# Changing a nanobody against dynein light chain roadblock

The nanobody covers a surface made of a loop, a short strand with exposed backbone, and the start of a helix, where hydrophobic side chains lie among charged ones. The target is the roadblock light chain of dynein, from bony vertebrates. All structures and outcomes here are computed by structure prediction, and none is measured in an assay.

Target sequence: MAEVDEIVKRLQAQKGVEGVIIANSEGIAIRSTLEDQHTVQYVALIQPLLVKAKKMLLEMDPSDDFTYLRVRTEKNEIIITADKEYFMVAIQKPAP

Starting nanobody: QVQLVETGGGLVQAGGSLRLSCAASGSTYRIRVLGWFRQAPGKEREFVATIIVGDGSTYYADSVKGRFTISRDNGKNMVYLQMHSLKPEDTAIYYCAAIVRSPDDPLELDYYWGQGTQVTVSS

Here is the predicted structure of the unmutated complex.
């Protein structure tokens, strides 16, 4: 709650960050700096992507652990982290 | 304060169709997103479909794409979930949800939930 608020504000203040979304483990967005259309779209698409990425790693190397997923496009970079209760999506301009 | 009431649940054979309805009341002018979630016994609640109030954009879980359609009456407080080609895996309690931005913190999303309506799909 208060810790999540501080994290969102800190990340949104970083240079190049265009948006931050926090969602719970059920794929329910609880905080978002983005407009509603993009918030719903990102959460709905990213949740199954996370599940698939974790499954892939488990099948490839069960001794390894998921930390984050990074998706780089021509327009932005999407960084997705997760713990047991939440996942977080940060959308930023691509780094050089 | 938003109240949501689901109707339309029931027992249906596999391959059949069902239409769920959700009536919203209260401070409905604050609603930004309407949607349906479902929870099967022993599982976490999962996203099914959403519709954006502002522009009518819709989004679906992969498991229901092509079979389910979310819609709402323009300017009205009703949202619908038309379900076709139902499978036993669709058996769940279906919840209507309304998403608003907190008036005190526009970054915070508040969810209002209905009581749910049971959908049971027999093989």
């Amino acid at each position: 709650m208060a810790e999540v608020d501080e994290i969102v504000k800190r990340l949104q203040a970083q240079k190049g960050v265009e948006g931050v979304i926090i969602a719970n483990s059920e794929g329910i967005a609880i905080r978002s700096t983005l407009e509603d259309q993009h918030t719903v779209q990102y959460v709905a698409l990213i949740q199954p992507l996370l599940v698939k990425a974790k499954k892939m790693l488990l099948e490839m190397d069960p001794s390894d652990d998921f930390t984050y997923l990074r998706v780089r496009t021509e327009k932005n970079e999407i960084i997705i982290t997760a713990d047991k209760e939440y996942f977080m999506v940060a959308i930023q301009k691509p780094a050089p | 304060q938003v109240q949501l009431v689901e109707t339309g649940g029931g027992l249906v054979q596999a391959g059949g169709s069902l239409r769920l309805s959700c009536a919203a009341s209260g401070s409905t002018y604050r609603i930004r997103v309407l949607g349906w979630f479902r929870q099967a016994p022993g599982k976490e609640r999962e996203f099914v479909a959403t519709i954006i109030v502002g522009d009518g954009s819709t989004y679906y879980a992969d498991s229901v794409k092509g079979r389910f359609t979310i819609s709402r009456d323009n300017g009205k407080n009703m949202v619908y979930l038309q379900m076709h080609s139902l499978k036993p895996e669709d058996t769940a309690i279906y919840y209507c949800a309304a998403i608003v931005r907190s008036p005190d913190d526009p970054l915070e999303l508040d969810y209002y939930w209905g009581q749910g309506t049971q959908v049971t799909v027999s093989s």

Numbering runs sequentially along each chain, without an antibody numbering scheme. Each step changes the template, meaning the best design so far, and is compared with it. Changes are always in the binder.

## Step 1: R101N

What happens when Arg101 in CDR3 becomes asparagine?

Prediction: R101N comes out far behind. In the template, Arg101 forms a salt bridge with the target's Asp36 and hydrogen bonds to the backbone of target Ser32 and Leu34. Asparagine is short and neutral, so it probably cannot do both jobs. The variant has no reliable pose from which to read new contacts.

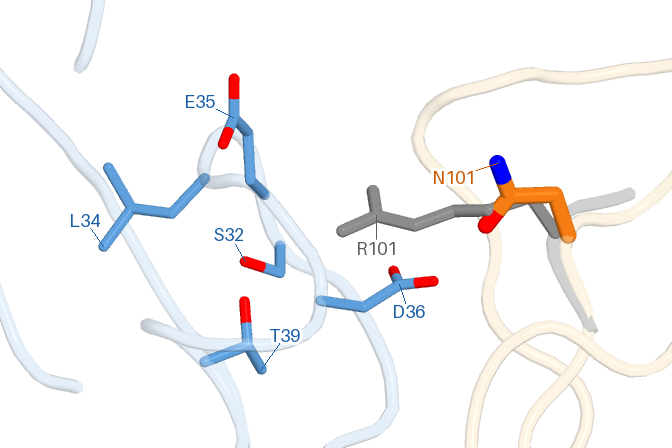
R101N near target Ser32, Leu34 and Asp36, with the old side chain gray, the new one orange and target residues blue. Here and below, any dashes link polar atoms that lie close in one sampled model; a bond that most other predictions lack is treated as absent in the text.

## Step 2: Y111K

How does lysine fare in place of CDR3's Tyr111?

Prediction: It falls well behind the template. Tyr111 rests against the target's Ile28 and Ala29 and hydrogen bonds to the Ala29 backbone. A flexible, charged lysine is likely a poor substitute for a flat ring on this nonpolar patch, though its own placement is uncertain.

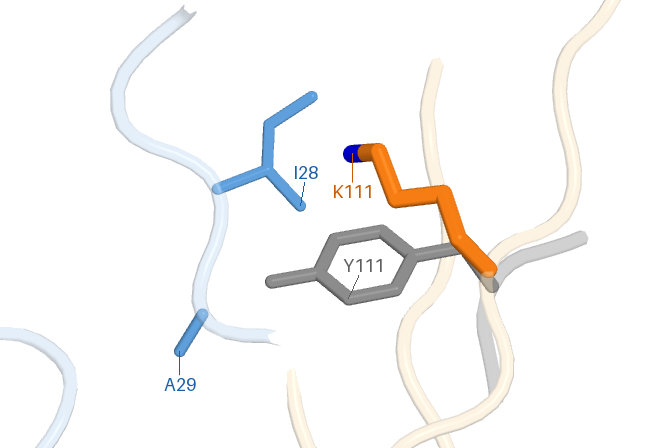
Y111K with target Ile28 and Ala29.

## Step 3: I52L/R101S

What follows from leucine at 52 in CDR2 together with serine at 101?

Prediction: The pair comes out far behind, with no dependable model of the complex. Ile52 lies against Gln37 and Val40 on the target helix, and leucine moves its branch point. Serine gives up the reach and charge of Arg101. That loss could be enough, judging by step 1, but the two changes are not separated.

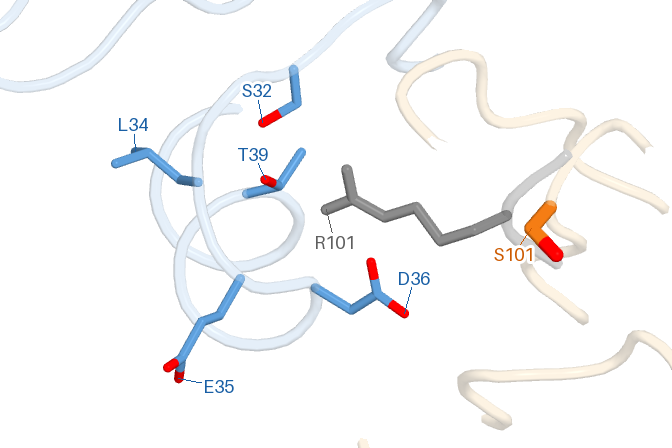
R101S beside target Ser32, Leu34 and Asp36.

## Step 4: Y59D

What does aspartate do in place of Tyr59 in CDR2?

Prediction: Y59D comes out behind. The tyrosine covers target Val40 and Gln41 on the helix. Aspartate offers much less surface and would bring a charge near the valine, either of which may matter. Where this variant sits on the target is unresolved.

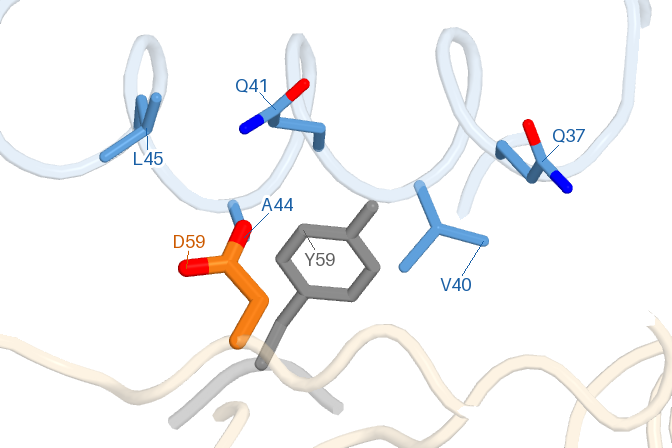
Y59D near target Val40, Gln41 and Ala44.

## Step 5: R101E

How does reversing the charge at position 101 turn out?

Prediction: The glutamate variant trails by a wide margin and lacks a trustworthy pose. In arginine's place, glutamate would face the like charge of target Asp36. Its carboxylate also cannot donate hydrogen bonds to the target backbone at Ser32 and Leu34.

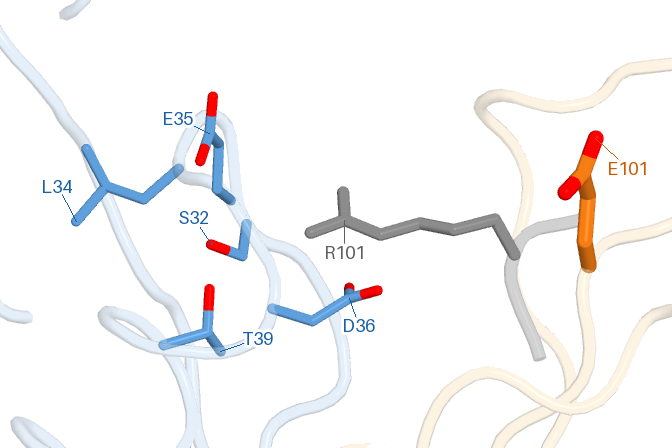
R101E laid onto the earlier design's pose, near target Ser32, Leu34 and Asp36.

## Step 6: Y111E

What is the effect of glutamate at position 111?

Prediction: Y111E lands far behind, and the model cannot place it with confidence. With either charge faring badly here, the likelier explanation is the loss of tyrosine's packing and hydrogen bond at target Ile28 and Ala29, rather than the sign of the charge.

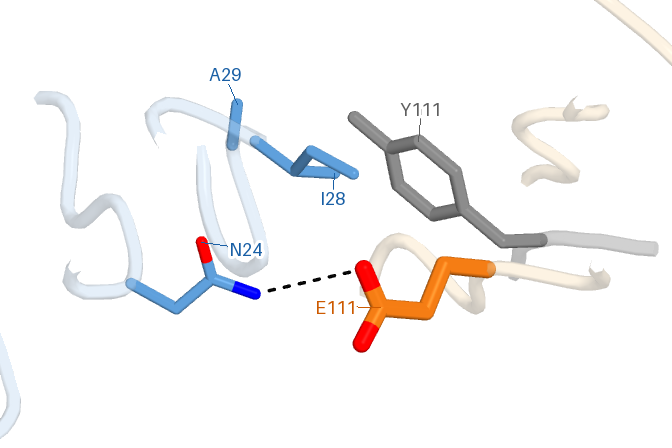
Y111E with target Asn24, Ile28 and Ala29.

## Step 7: D55N/L109S

How do asparagine at 55 in CDR2 and serine at 109 in CDR3 fare together?

Prediction: They come out a long way behind, without a settled pose. In the template, Asp55 hydrogen bonds to target Gln37. Leu109 nestles against target Ala29 and Ile30 and pairs backbone to backbone with Ile30. Asparagine can still hydrogen bond, while serine removes most of a hydrophobic side chain, so L109S is the stronger suspect. This step cannot assign the loss to either.

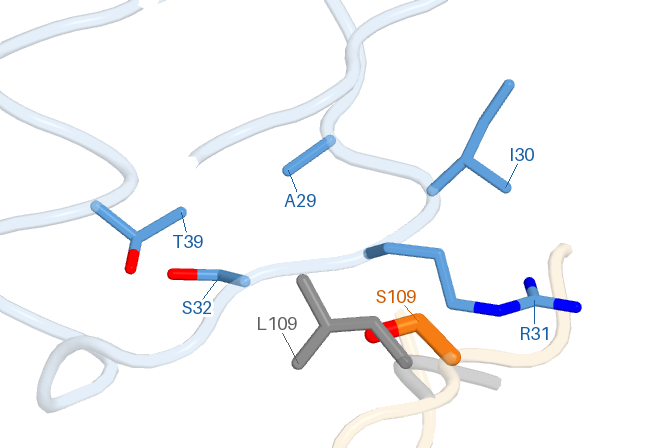
L109S beside target Ala29, Ile30 and Arg31.

## Step 8: D55E/Y111F

What comes of glutamate at 55 combined with phenylalanine at 111?

Prediction: This design finishes far behind the template. Glutamate lengthens the side chain that meets target Gln37, and phenylalanine lacks the hydroxyl that reaches the target's Ala29 backbone. Both changes look conservative, yet each could disturb a hydrogen bond. No reliable pose shows whether they do.

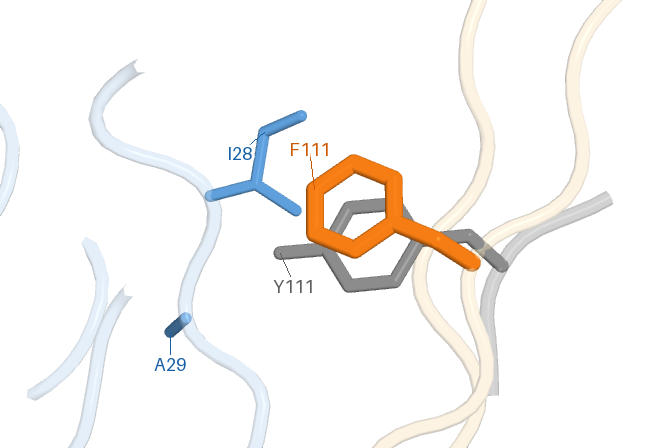
Y111F, one of this step's changes, with target Ile28 and Ala29.

## Step 9: R101G

What happens with glycine, and so no side chain, at 101?

Prediction: R101G comes out behind, though by less than the earlier replacements here. Glycine can make none of arginine's side-chain bonds to target Ser32, Leu34 and Asp36. The binding mode is uncertain, so contacts do not explain why the setback is smaller.

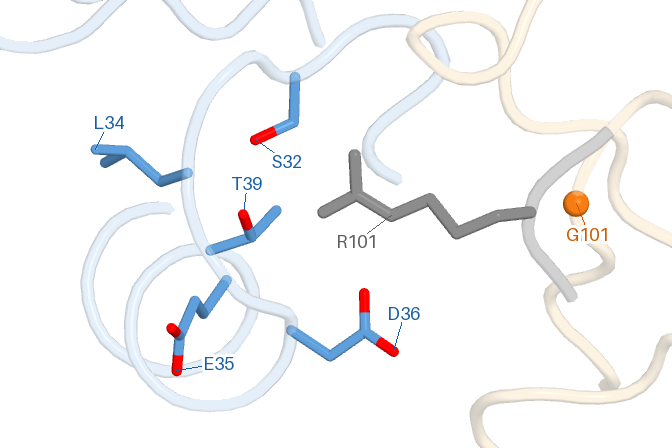
R101G near target Ser32, Leu34 and Asp36.

## Step 10: Y59L/Y111F

What if the tyrosines at 59 and 111 become leucine and phenylalanine?

Prediction: The double change ends up behind, again with an unreliable pose. Leucine stays hydrophobic but trades away the broad ring over target Val40 and Gln41. Phenylalanine keeps a ring for target Ile28 but has no hydroxyl. The share of each is unknown.

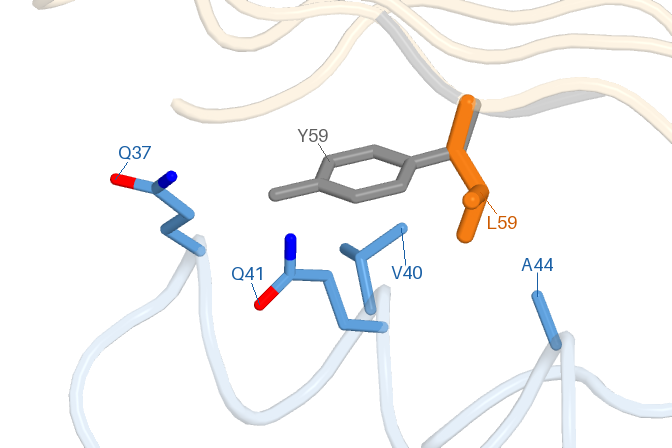
Y59L near target Val40, Gln41 and Ala44.

## Step 11: Y111F

How does phenylalanine at 111 do on its own?

Prediction: It comes out behind, and its placement is in doubt. Only the hydroxyl is removed, which suggests that the hydrogen bond to the target's Ala29 backbone matters. The ring appears to count too, since lysine and glutamate fare worse. This result also hints that D55E adds to the larger loss in step 8.

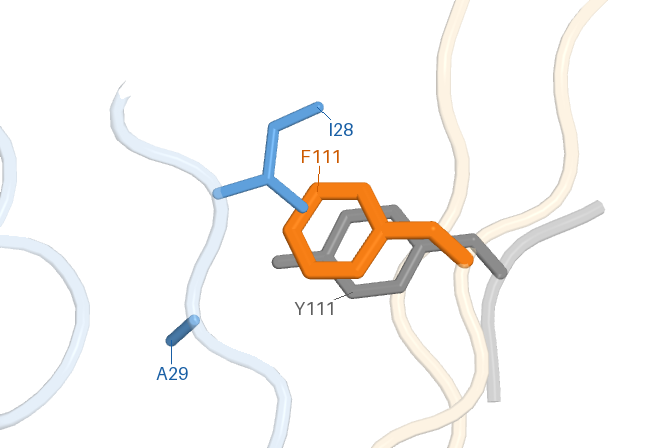
Y111F with target Ile28 and Ala29.

## Step 12: L109K

What does lysine do in place of Leu109?

Prediction: L109K drops far behind, with no convincing pose. Lysine could in principle keep the backbone bond to target Ile30, but it brings a positive charge to a hydrophobic contact close to target Arg31. Together with step 7, this suggests that the position needs a nonpolar side chain.

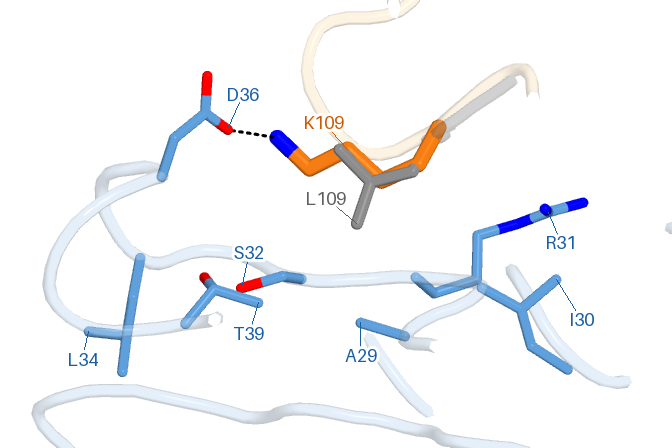
L109K among target Ala29, Ile30, Arg31 and Asp36.

## Step 13: E108V

How does valine fare in place of Glu108 in CDR3?

Prediction: E108V comes out ahead and becomes the template. Glu108 lies against target Arg31 and forms a salt bridge with it, whereas Val108 keeps only the packing. Exposed salt bridges often contribute little because water competes for both partners. Valine also favors an extended backbone, which may steady the stretch of CDR3 that pairs with the target strand.

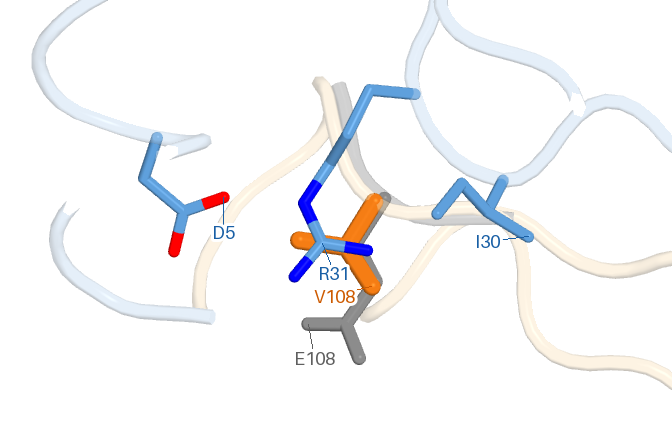
E108V near target Asp5, Ile30 and Arg31.

## Step 14: I52V/L107T

What comes of valine at 52 together with threonine at 107 in CDR3?

Prediction: The pair comes out far ahead, and both changes join E108V in the template. Ile52 touches target Gln37 in the preceding design, while the smaller Val52 meets Asp36, Gln37 and Val40. Binder Val33 loses its contact with Asp36.

Thr107 keeps leucine's backbone hydrogen bond to target Ser32 and its contact with Thr33, and now packs against Ser32 as well. Valine may let the helix sit closer, and threonine may suit the strand pairing, but neither can be credited alone.

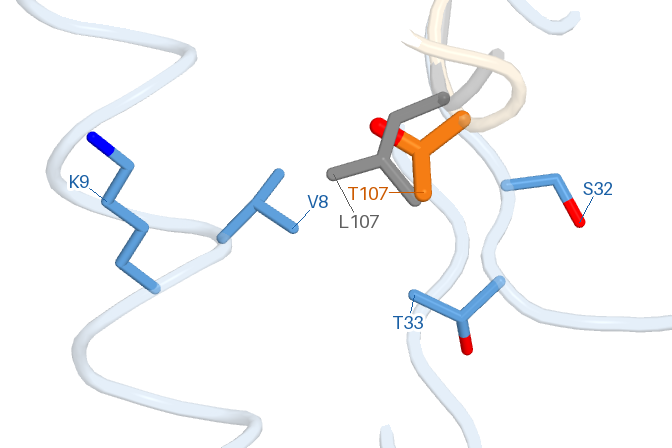
L107T near target Ser32 and Thr33.

## Step 15: I99M

What is the effect of methionine in place of Ile99 in CDR3?

Prediction: I99M comes out ahead and is carried forward. Ile99 has no consistent contact with the target, and Met99 only grazes target Asp36. Elsewhere, binder Leu109 gains packing against target Arg31. So little direct contact hardly explains the gain, which may reflect a small adjustment of CDR3.

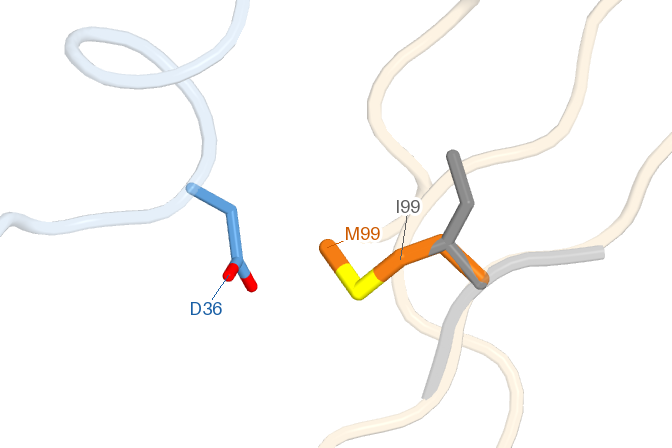
I99M with target Asp36.

## Step 16: V52I/T107P

What happens when 52 returns to isoleucine and 107 becomes proline?

Prediction: This combination falls behind the template. Ile52 keeps target Gln37 and Val40 but loses Asp36. Proline has no backbone NH to donate, and the hydrogen bond to target Ser32 disappears, leaving Pro107 just brushing Ile30, Arg31 and Ser32.

Binder Asp105 gains a backbone hydrogen bond with target Lys9, and Pro106 meets target Asp5 and Val8, while Tyr111 loses its packing on Ala29. These new contacts apparently do not make up for the losses, though the effects of the two changes cannot be told apart.

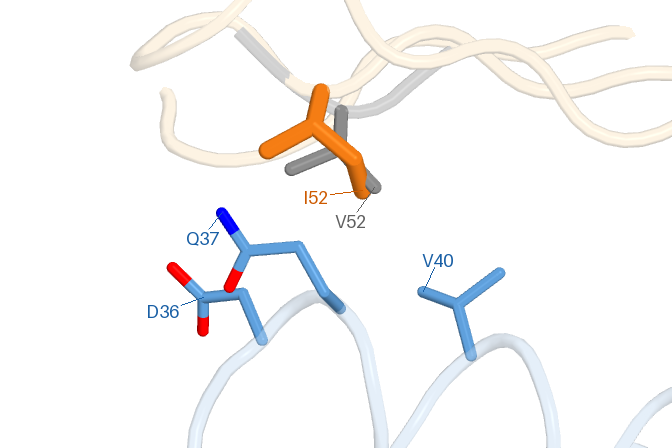
V52I with target Asp36, Gln37 and Val40.

## Step 17: R101Y

How does tyrosine do at position 101?

Prediction: R101Y comes out far behind. Tyr101 hydrogen bonds to target Asp36, but the salt bridge and the bonds to the Ser32 and Leu34 backbone are gone. Binder Tyr59 gains a hydrogen bond to the target's Gln37 backbone, without rescuing the design. Reaching Asp36 seems insufficient without arginine's charge and spread of donors.

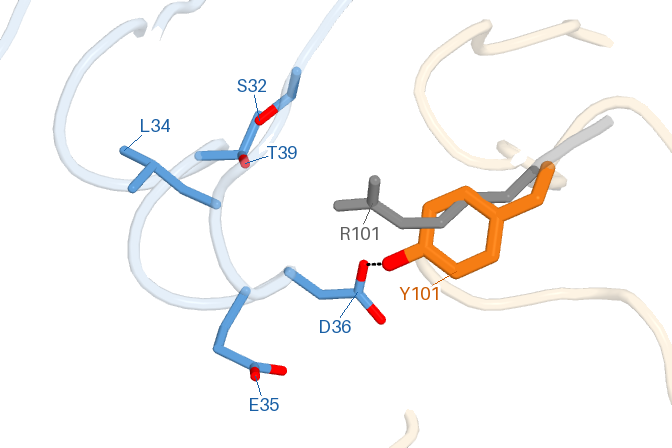
R101Y near target Ser32, Leu34 and Asp36.

## Step 18: T50S

What does serine do in place of Thr50 in CDR2?

Prediction: T50S comes out about level, so the template keeps threonine. Either residue makes only glancing contact with target Val40, which suggests that the methyl group matters little. Binder Tyr59 gains a hydrogen bond to the target's Gln37 backbone, while Asp55 stops packing against Gln37.

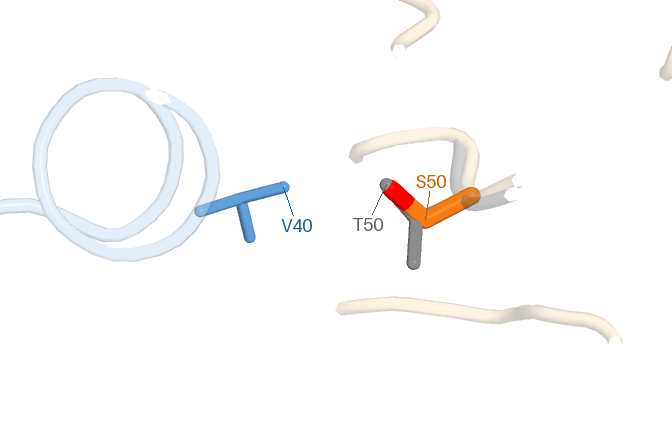
T50S with target Val40.

## The final design

The best design is the template from step 15, carrying I52V/I99M/L107T/E108V. It comes out far ahead of the starting nanobody in the prediction, and its interface is modelled with confidence.

Final nanobody: QVQLVETGGGLVQAGGSLRLSCAASGSTYRIRVLGWFRQAPGKEREFVATIVVGDGSTYYADSVKGRFTISRDNGKNMVYLQMHSLKPEDTAIYYCAAMVRSPDDPTVLDYYWGQGTQVTVSS

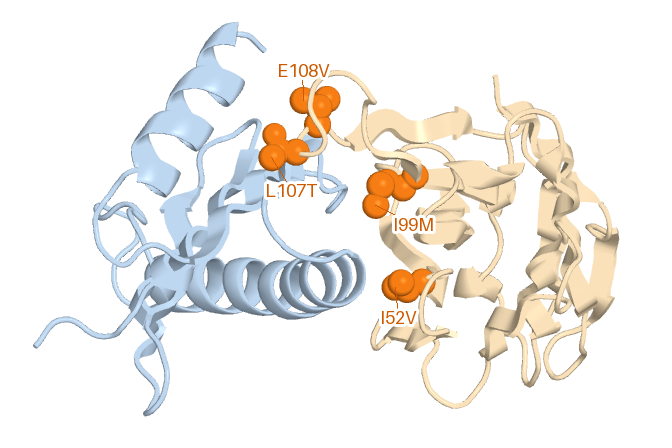
The final complex, with the target pale blue, the binder pale orange and side chains that differ from the start as orange spheres.

## What this target wants from a binder

The predictions favor a CDR3 that runs along the target strand, with backbone hydrogen bonds from binder 107 to Ser32 and from binder 109 to Ile30. Three side chains appear to anchor it: Arg101 for target Asp36 and the nearby backbone, hydrophobic Leu109 for Ala29 through Arg31, and Tyr111, with both ring and hydroxyl, for Ile28 and Ala29.

Around these anchors, they favor compact, branched residues: valine at 108, where a salt bridge to target Arg31 is dispensable, and threonine at 107 together with valine at 52. Methionine is preferred to isoleucine at 99, tyrosine is best kept at 59 against the helix, and position 50 accepts threonine or serine.

The final model also has binder Arg32 bridging to target Asp36, Arg45 bridging to Glu26, Ser57 hydrogen bonding to Gln37, Val33 against Val40, and Phe37 and Trp113 against Ile28. None of these binder positions is varied here, so their importance is untested.

The predictions argue against replacing Arg101 or Tyr111 and against putting charge at 109 or aspartate at 59. Serine at 109, proline at 107 and changes to Asp55 also look unfavorable, though each appears only alongside another change.